Q: The target is the small ribosomal subunit protein uS3, a component of the ribosome's small subunit, and the binder is a 90-residue minibinder. The two starting sequences come first.
Target (uS3): MGQKVNPVGMRIGITRDWTSNWYADKKDFADRLNEDLNVRQLLQKRLKGAAVSRIQIERPARNAKIIIHSARPGVIIGKKGGEIEALRDEIFKVMKVPVHITIEEVRKPELDAKLVAENIAQQLERRVMFRRAMKRAVQNTLRQGALGVKISVSGRLGGAEIARTEWYREGRVPLHTFRADIDYATASAKTTYGIIGVKVWIFKGEVHAPKPQAEEAAPQETEEEVK
Starting binder: GNSSEEEAKIMKEIYKDVGELVKNLPPDIGEEELKEKFLSIASKTDNKEIWRELREALETILKEYEDEGNEPMKNYAEFFIELIEELENQ

Backbone model:
Amino acid sequence: MGQKVNPVGMRIGITRDWTSNWYADKKDFADRLNEDLNVRQLLQKRLKGAAVSRIQIERPARNAKIIIHSARPGVIIGKKGGEIEALRDEIFKVMKVPVHITIEEVRKPELDAKLVAENIAQQLERRVMFRRAMKRAVQNTLRQGALGVKISVSGRLGGAEIARTEWYREGRVPLHTFRADIDYATASAKTTYGIIGVKVWIFKGEVHAPKPQAEEAAPQETEEEVK
Amino acid sequence: GNSSEEEAKIMKEIYKDVGELVKNLPPDIGEEELKEKFLSIASKTDNKEIWRELREALETILKEYEDEGNEPMKNYAEFFIELIEELENQ
Repeated sequence: MGQKVNPVGMRIGITRDWTSNWYADKKDFADRLNEDLNVRQLLQKRLKGAAVSRIQIERPARNAKIIIHSARPGVIIGKKGGEIEALRDEIFKVMKVPVHITIEEVRKPELDAKLVAENIAQQLERRVMFRRAMKRAVQNTLRQGALGVKISVSGRLGGAEIARTEWYREGRVPLHTFRADIDYATASAKTTYGIIGVKVWIFKGEVHAPKPQAEEAAPQETEEEVK
Repeated sequence: GNSSEEEAKIMKEIYKDVGELVKNLPPDIGEEELKEKFLSIASKTDNKEIWRELREALETILKEYEDEGNEPMKNYAEFFIELIEELENQ
């Protein structure tokens, strides 16, 4: 007698409203995640060549705010804003909400880990010597004011038969300090010998609570300090 | 693979697999089993940038569910964010 009961029919009939909300919520979660992926991949494809370091997506109050960090904002905007308008319309087709695009200029690309990593990857694809590419990038980043830089490359370096990892570091890269401002990114170089992975860490400084200090103490020599 | 095409494929697979995990949640799944399933998906890569992007997507979803008062879905997003943070810090 029990085996003649249809379990699917009972679940639908008994828990219909509760189960339907739960089932729809689970699908909605997956749909939101897929939408984020679709928007990011659209932007990555359309903004190829625009030196984009990061894409942030925010969804305030049934709107979309998209923040694009780029070293070449003019490429994204296009003549008379034509390219950015086309991009906004294309994102709207995916997100189905009003879209506001903000472009944040990356003024010092040498301090941006993603842009440094992508630049190194491009050099490796053009067969620049990997040690030269790494050392130049470290030097340039330090010259722009980084406190430390680490670059790691992994793969068939220089066409070697066996893959290996080499890294180069100058300055401080305190990976175990939670207050450290470390910019990290990766890139991949597709070479004739396979894929070379590039990892970049840039230490820019420590984040400290503001201290209202010093201006009133320093200028007057009122500290009564003898020499 | 470390090509940009390979990374895009892995990222798409991970997003899809996380979505499928949530769509197919059994009503009696325990926290430990959910953790194992999620980490098996996230560990398909060691690329911290992919983990960061997935975490940022989940943070957006978390905020949306919080604003809507959908506590169960907010809690799933929060749990996954915590697991990714553990991966990022190892």
How does this design sit on the target?

A: Through three of its helices. In helix 1, Met11, Lys12 and Tyr15 rest on the target's Leu37. In helix 3, Glu49 pairs with the target's Lys114, Glu56 with its Arg40 and Arg54, and Glu64 and Glu68 with its Arg32. Helix 4 brings Met73, Ala77 and Phe80 to the target's Phe29, while Tyr76 covers its Trp22. Everything here, poses and binding outcomes alike, is computed from modelled complexes; nothing has been measured.

Q: Start with the double mutant N2D + Y15L. Asn2 lies in the loop before helix 1, and Tyr15 is on that helix. What happens?

A: The mutant is predicted to impair binding, so the parent stays. Asn2 made a backbone hydrogen bond to the target's Ser188; Asp2 instead forms a salt bridge with its Lys190. Leu15 still packs on the target's Leu33 and Leu37, as Tyr15 did. One inference is that leucine, smaller and not aromatic, fills this site less well, but the two substitutions aren't separated.

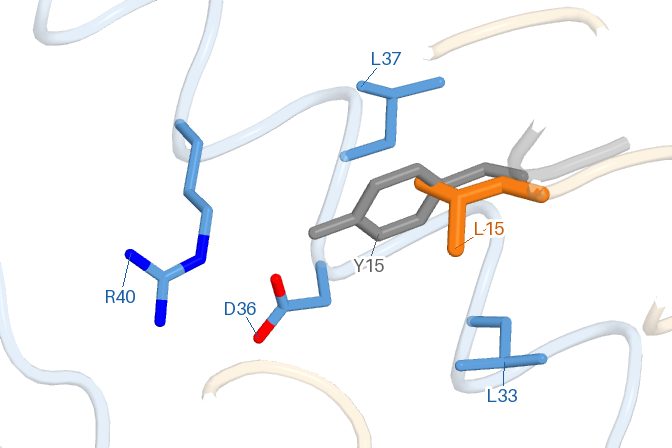
Y15L beside the target's Leu33, Asp36, Leu37 and Arg40, with the old side chain gray, the new one orange and the target's residues blue. Here and below, any dashes link polar atoms that lie close in one sampled model; the discussion ignores those that don't recur across predictions.

Q: On the same parent, consider N47S + M73N. Asn47 is in a loop and Met73 is on helix 4.

A: This one is predicted to impair binding strongly and is dropped. Met73 packs on the target's Trp22, Asp25, Lys26 and Phe29. Asn73 keeps only Phe29 and adds a hydrogen bond to the backbone of Asp25. Residue 47 has little contact either way. The pose also shifts, and Tyr76 moves from the target's Trp22 to its Phe29. Probably a small polar side chain cannot replace methionine's nonpolar surface here.

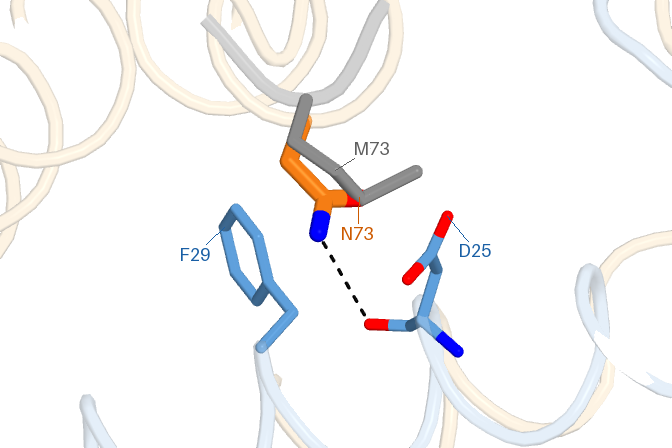
M73N beside the target's Asp25 and Phe29, with the old binder laid onto the new pose.

Q: What about M11Q + T60S, one substitution on helix 1 and one on helix 3?

A: Binding is predicted to improve, and this mutant becomes the parent. Gln11 still packs on the target's Leu37. Thr60 packed on the target's Arg59 and hydrogen-bonded to the backbone of Ile57; Ser60 hydrogen-bonds to Arg59 instead. Nearby, Glu53 now packs on the target's Arg40 and Leu54 on its Leu33, while Leu25 loses Trp22. Those added contacts may account for the gain, though which substitution brings them is unknown.

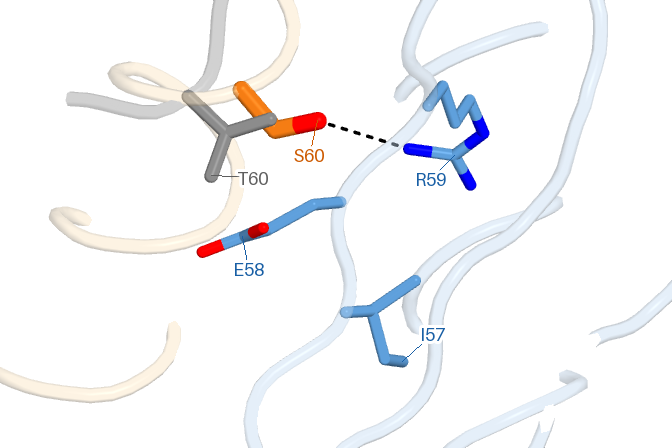
T60S beside the target's Ile57, Glu58 and Arg59.

Q: With Gln11 and Ser60 now in the parent, try Y15L + K48P + Y65F + P72D.

A: The mutant is predicted to impair binding strongly, and the parent is kept. Phe65 still packs on the target's Phe29 and Arg32 but loses Tyr65's hydrogen bonds to Asp28 and to the backbone of Phe29. Leu15 keeps the leucine contacts, Pro48 has only a faint touch where Lys48 packed on Tyr184, and residue 72 is peripheral in both forms. The pose shifts and Glu49 loses the target's Lys114. Proline fits poorly inside a helix, which may contribute, but four changes cannot be told apart.

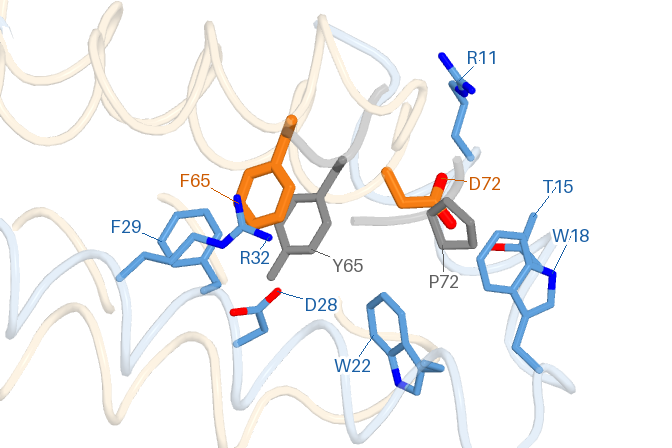
Y65F and P72D beside the target's Arg11, Thr15, Trp18, Trp22, Asp28, Phe29 and Arg32.

Q: Next is E49R + E53D + I61K + E88A, with the first three on helix 3 and the last on helix 4.

A: Here too binding is predicted to be strongly impaired, so nothing carries forward. Glu49 had a salt bridge with the target's Lys114 and hydrogen bonds at Thr186. Arg49 gives these up for salt bridges with Asp112 and Asp183. Asp53 still meets Arg40, now with a salt bridge. Ile61 packed on Phe29, Arg32 and Leu33; Lys61 reaches Asp28 but sits near Arg32, a like charge. Burying a charge among nonpolar neighbours is a plausible cost. Residue 88 touches nothing.

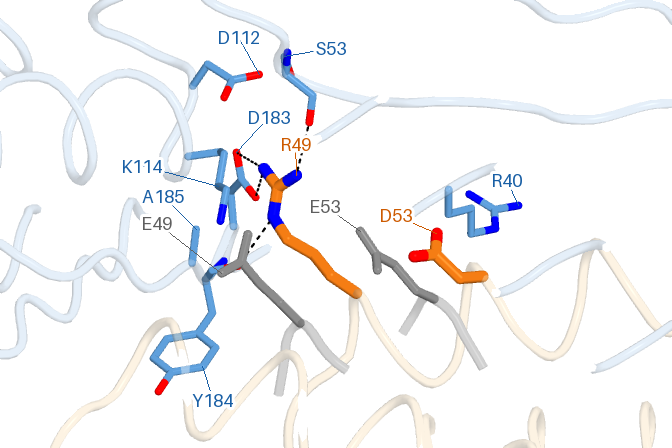
E49R and E53D beside the target's Arg40, Ser53, Asp112, Lys114, Asp183, Tyr184 and Ala185.

Q: And a gentler-looking pair on that parent, E56D + E88M?

A: It is predicted to impair binding, though not drastically, and is set aside. Glu56 bridges two target arginines, Arg40 and Arg54; Asp56 holds only Arg54. The shorter side chain is the likely reason, since residue 88 has no steady target contact before or after. Glu49 also loses its packing on the target's Ala185.

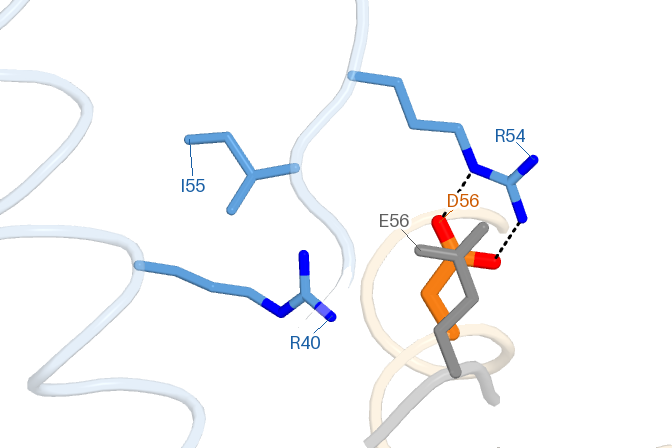
E56D beside the target's Arg40, Arg54 and Ile55.

Q: What if Glu49 becomes nonpolar and Tyr76 polar, as in E49I + Y76Q?

A: A strong impairment of binding is predicted, and the parent remains. Ile49 packs on the target's Tyr184 but has neither the salt bridge with Lys114 nor the hydrogen bonds at Thr186. Gln76 only grazes Trp22, on which Tyr76 packed. The pose shifts, and Ala77 comes away from Phe29. Losing the negative charge opposite a lysine probably hurts, but the loss of the aromatic ring may matter as well.

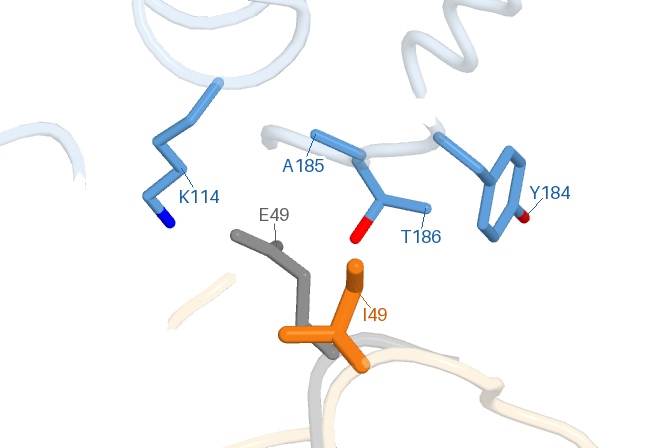
E49I beside the target's Lys114, Tyr184, Ala185 and Thr186.

Q: Now two helix 1 positions, S4T + K16Q.

A: Binding is predicted to stay essentially unchanged, and the parent is retained. Residue 4 lies lightly against the target's Ser188 and residue 16 against its Asn34, in both versions. With so little contact at either place, there is presumably little to gain or lose.

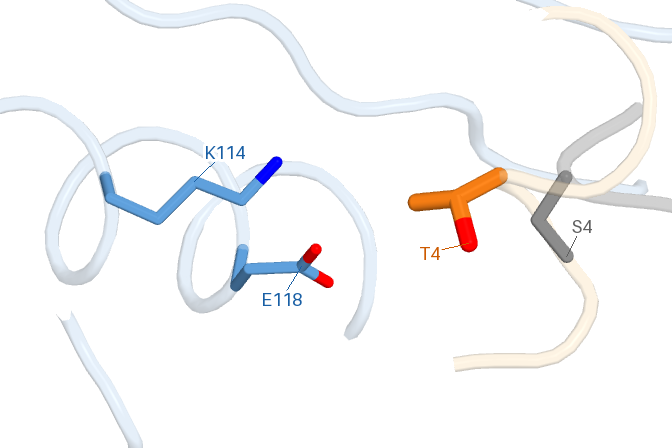
S4T beside the target's Lys114 and Glu118.

Q: S60T + A77Q puts threonine back at position 60 and lengthens a helix 4 side chain. How does it do?

A: This mutant is predicted to impair binding and isn't adopted. Thr60 regains its hydrogen bond to the backbone of the target's Ile57 and packs on Glu58 and Arg59, but loses Ser60's hydrogen bond to Arg59. Gln77 still packs on Phe29, yet neighbouring Phe80 no longer does, and Glu49 stops packing on Lys114. The larger polar side chain may crowd the nonpolar site around Phe29, though either substitution could be at fault.

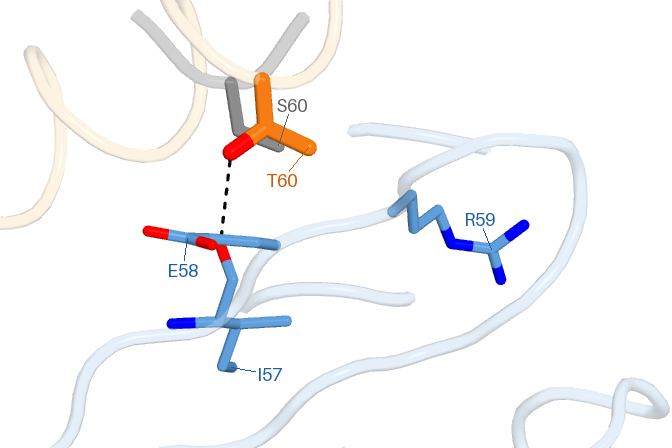
S60T beside the target's Ile57, Glu58 and Arg59.

Q: Asparagine returns at position 73 in N2M + R52I + L54F + M73N. What then?

A: Binding is predicted to be strongly impaired, and the parent stands. As before, Asn73 keeps Phe29, gains a hydrogen bond to the backbone of Asp25 and loses Trp22 and Lys26. Met2 lacks Asn2's backbone hydrogen bond to Ser188, Phe54 packs on Leu33 as Leu54 did, and residue 52 is marginal throughout. The pose shifts, and Glu56 loses its salt bridge with Arg40. Met73's lost nonpolar contact is again a reasonable suspect, now with different companions.

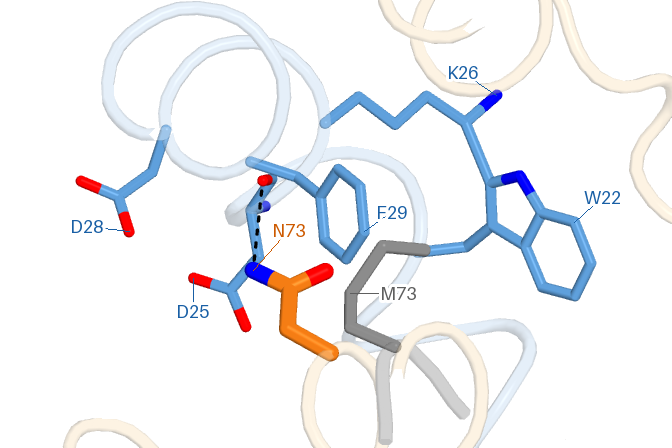
M73N beside the target's Trp22, Asp25, Lys26, Asp28 and Phe29.

Q: Consider R52Y + E56N + E85Y + E88D, two changes on helix 3 and two on helix 4.

A: The prediction is strongly impaired binding, so the parent is unchanged. Asn56 only brushes the target's Arg40, whereas Glu56 had salt bridges with Arg40 and Arg54. Tyr52 adds little, Tyr85 gains packing on Phe178, and residue 88 remains out of contact. The pose shifts and Glu49 loses its packing. Removing a negative charge that faces two arginines is the likeliest cost, but it isn't isolated.

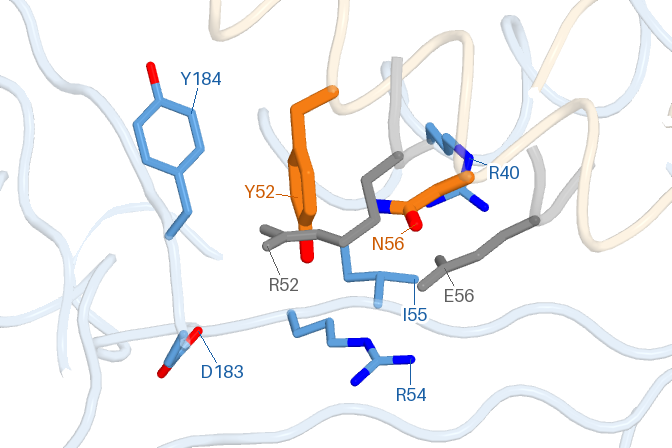
E56N and R52Y beside the target's Arg40, Arg54, Ile55, Asp183 and Tyr184.

Q: What does K12I + Y15L + P72D + A77L do?

A: It is predicted to impair binding strongly and is not kept. The model settles on no reliable pose, so there are no new contacts to compare. In the parent, Lys12 and Tyr15 pack on the target's Leu37 and Ala77 on its Phe29, while Pro72 is peripheral. The contacts cannot say which change is responsible.

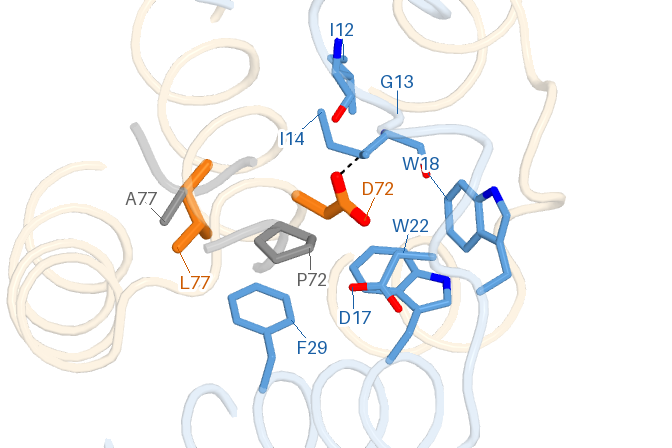
P72D and A77L beside the target's Ile12, Gly13, Ile14, Asp17, Trp18, Trp22 and Phe29.

Q: And E49W + A77E, still on the same parent?

A: Again, binding is predicted to be strongly impaired, and the mutant is discarded. No trustworthy pose emerges. Trp49 cannot supply the negative charge that Glu49 offers the target's Lys114, and Glu77 would place a charge where Ala77 packs on Phe29. Either mismatch could plausibly contribute.

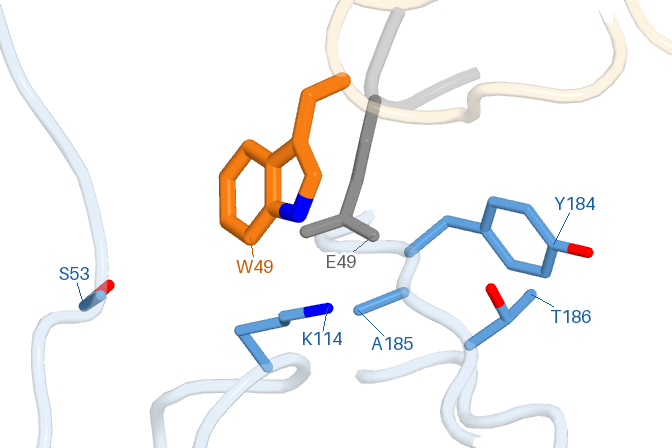
E49W beside the target's Ser53, Lys114, Tyr184, Ala185 and Thr186.

Q: Helix 3 takes four substitutions together in K48E + E53M + I61L + E64D. What is the result?

A: The mutant is predicted to improve binding and becomes the parent. Glu48 forms a salt bridge with the target's Lys199, hydrogen-bonds to Tyr184 and packs on Thr186; Lys48 only packed on Tyr184. Met53 spreads over Leu37, Arg40, Gln41 and Gln44, where Glu53 met Arg40 alone. Leu61 keeps Ile61's contacts. Asp64 trades the salt bridge with Arg32 for a hydrogen bond to the backbone of Arg59. The pose shifts, moving Tyr15 from Leu33 to Gln41. The new contacts at 48 and 53 plausibly help, but the four are not separated.

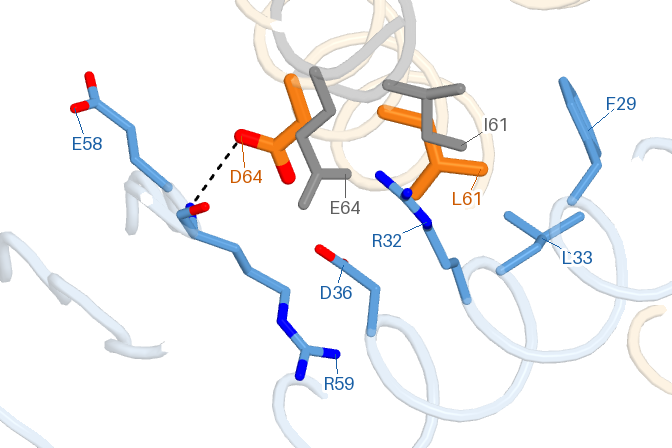
I61L and E64D beside the target's Phe29, Arg32, Leu33, Asp36, Glu58 and Arg59.

Q: On this new parent, what of E49R + L54D + D64N + Y65F?

A: Binding is predicted to be strongly impaired, so the parent holds. Arg49 barely reaches Thr186 and loses the salt bridge with Lys114. Asp54 has no steady contact where Leu54 packed on Leu33 and Leu37. Asn64 loses the hydrogen bond to the backbone of Arg59, and Phe65 loses both of Tyr65's hydrogen bonds. The pose shifts too. A charge in place of leucine suits a nonpolar site badly, one likely cause among several.

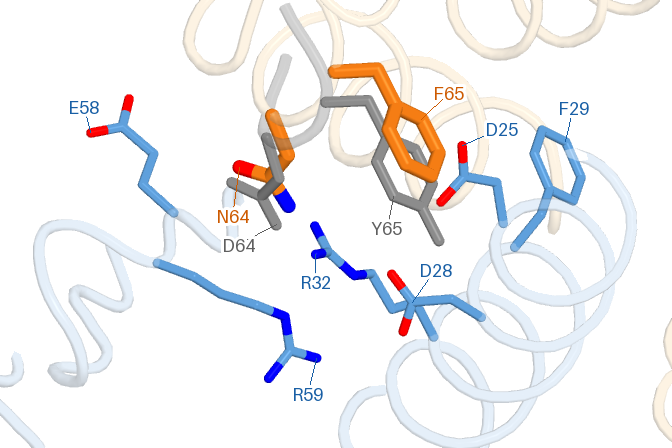
Y65F and D64N beside the target's Asp25, Asp28, Phe29, Arg32, Glu58 and Arg59.

Q: Then M53E + S60E + P72D + N75D, which adds acid at every position?

A: It is predicted to impair binding strongly and goes no further. Glu53 merely grazes Gln44, losing Met53's broad packing. Glu60 gains a salt bridge with Arg40 but sits near Asp36, a like charge. Asp72 now packs on Trp22, while Asp75 loses Asn75's packing on Ile12. The pose shifts, and Glu48 loses Lys199. Repulsion from Asp36 may play a part, but the causes stay tangled.

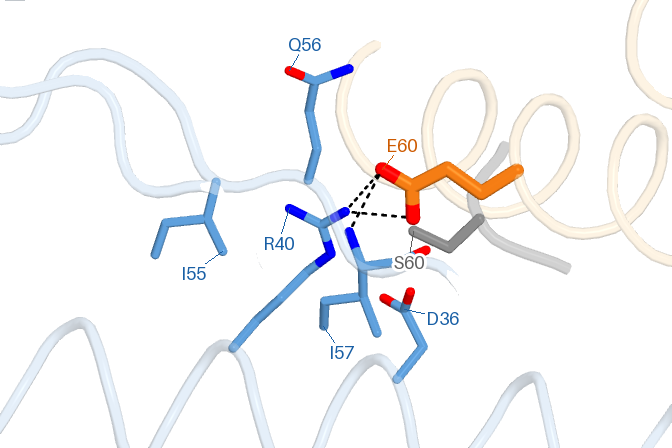
S60E beside the target's Asp36, Arg40, Ile55, Gln56 and Ile57.

Q: What about larger side chains in the middle of helix 3, A57Y + S60K?

A: That mutant is predicted to impair binding strongly, and the parent survives. No dependable pose results. Ala57 packs on the target's Asp36 and Leu37, and Ser60 hydrogen-bonds to Arg40 and to the backbone of Ile57. Tyrosine's bulk at so close a contact is a plausible problem, as is lysine's positive charge near Arg40.

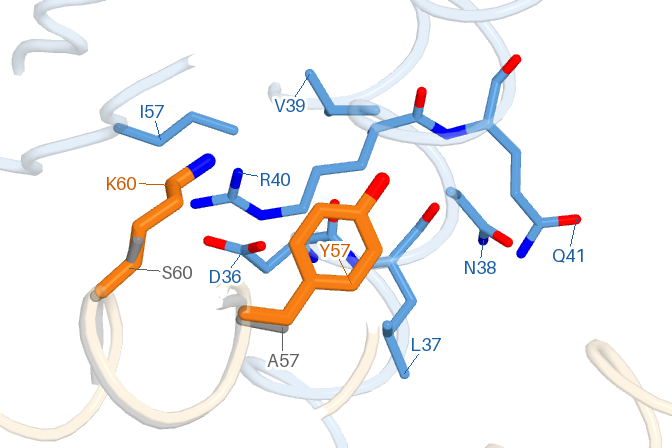
A57Y and S60K, laid onto the earlier design's pose, beside the target's Asp36, Leu37, Asn38, Val39, Arg40, Gln41 and Ile57.

Q: And E48D + M53I + E56R + A57E?

A: Strongly impaired binding is predicted, so the parent is kept. Once more the pose is unreliable. In the parent, Glu48 bridges to Lys199, Met53 covers the Leu37–Gln44 stretch, Glu56 bridges to Arg40, and Ala57 packs on Asp36 and Leu37. Arg56 would set positive against positive at Arg40, a likely but unisolated fault.

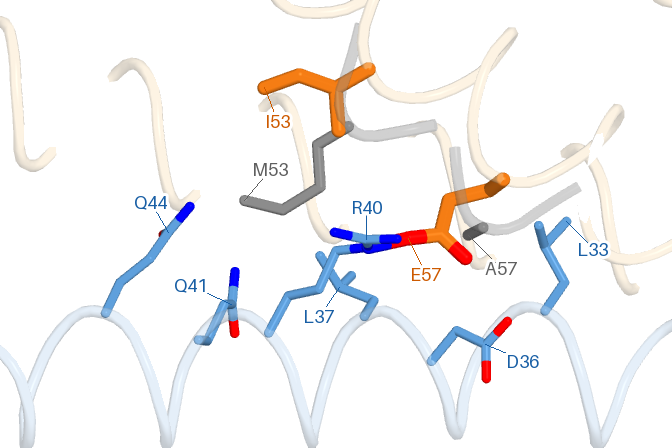
A57E and M53I beside the target's Leu33, Asp36, Leu37, Arg40, Gln41 and Gln44.

Q: Which design stands at the end?

A: The K48E + E53M + I61L + E64D mutant, which also carries M11Q and T60S. It is predicted to bind far better than the starting design, with a confident modelled interface.
Final binder: GNSSEEEAKIQKEIYKDVGELVKNLPPDIGEEELKEKFLSIASKTDNEEIWRMLREALESLLKDYEDEGNEPMKNYAEFFIELIEELENQ

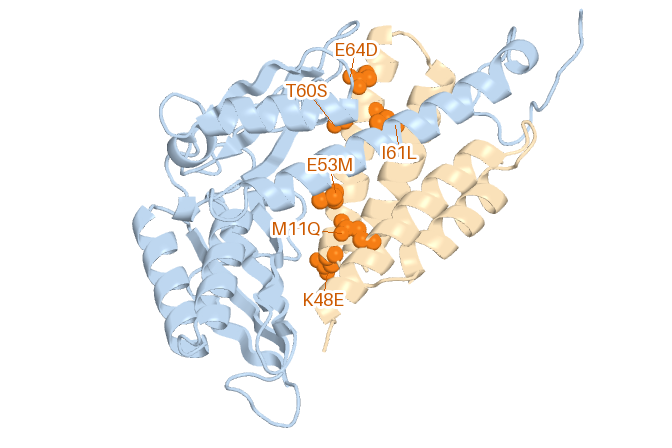
The whole final complex, with the target pale blue, the binder pale orange and the side chains that differ from the start as orange spheres.

Q: So what does this target want from a binder?

A: The predictions favor a helix 3 that matches acids to the target's basic residues. Position 49 wants glutamate for Lys114: arginine, isoleucine and tryptophan all appear in strongly impaired mutants. Position 56 wants glutamate for Arg40, and even aspartate is predicted to cost binding. Glutamate at 48 looks useful near Lys199, though it was only tested with other changes.

Around the target's Phe29 and Trp22, the predictions favor nonpolar and aromatic side chains: Met73, Tyr76, Phe80 and leucine at 61. Asparagine at 73 fares badly twice, in different company. Tyr65 appears to need its hydroxyl as well as its ring, since both mutants with phenylalanine there do poorly. Tyr15 looks preferable to leucine, and Met53 suits the stretch from Leu37 to Gln44. Small residues seem best at 57 and 77, and serine at 60. Most of these lessons come from combined substitutions, so they are leanings rather than proofs.

What to avoid is a positive charge facing Lys114 or Arg40, a polar or charged side chain in the nonpolar patch, and bulk where helix 3 lies close to Asp36 and Leu37.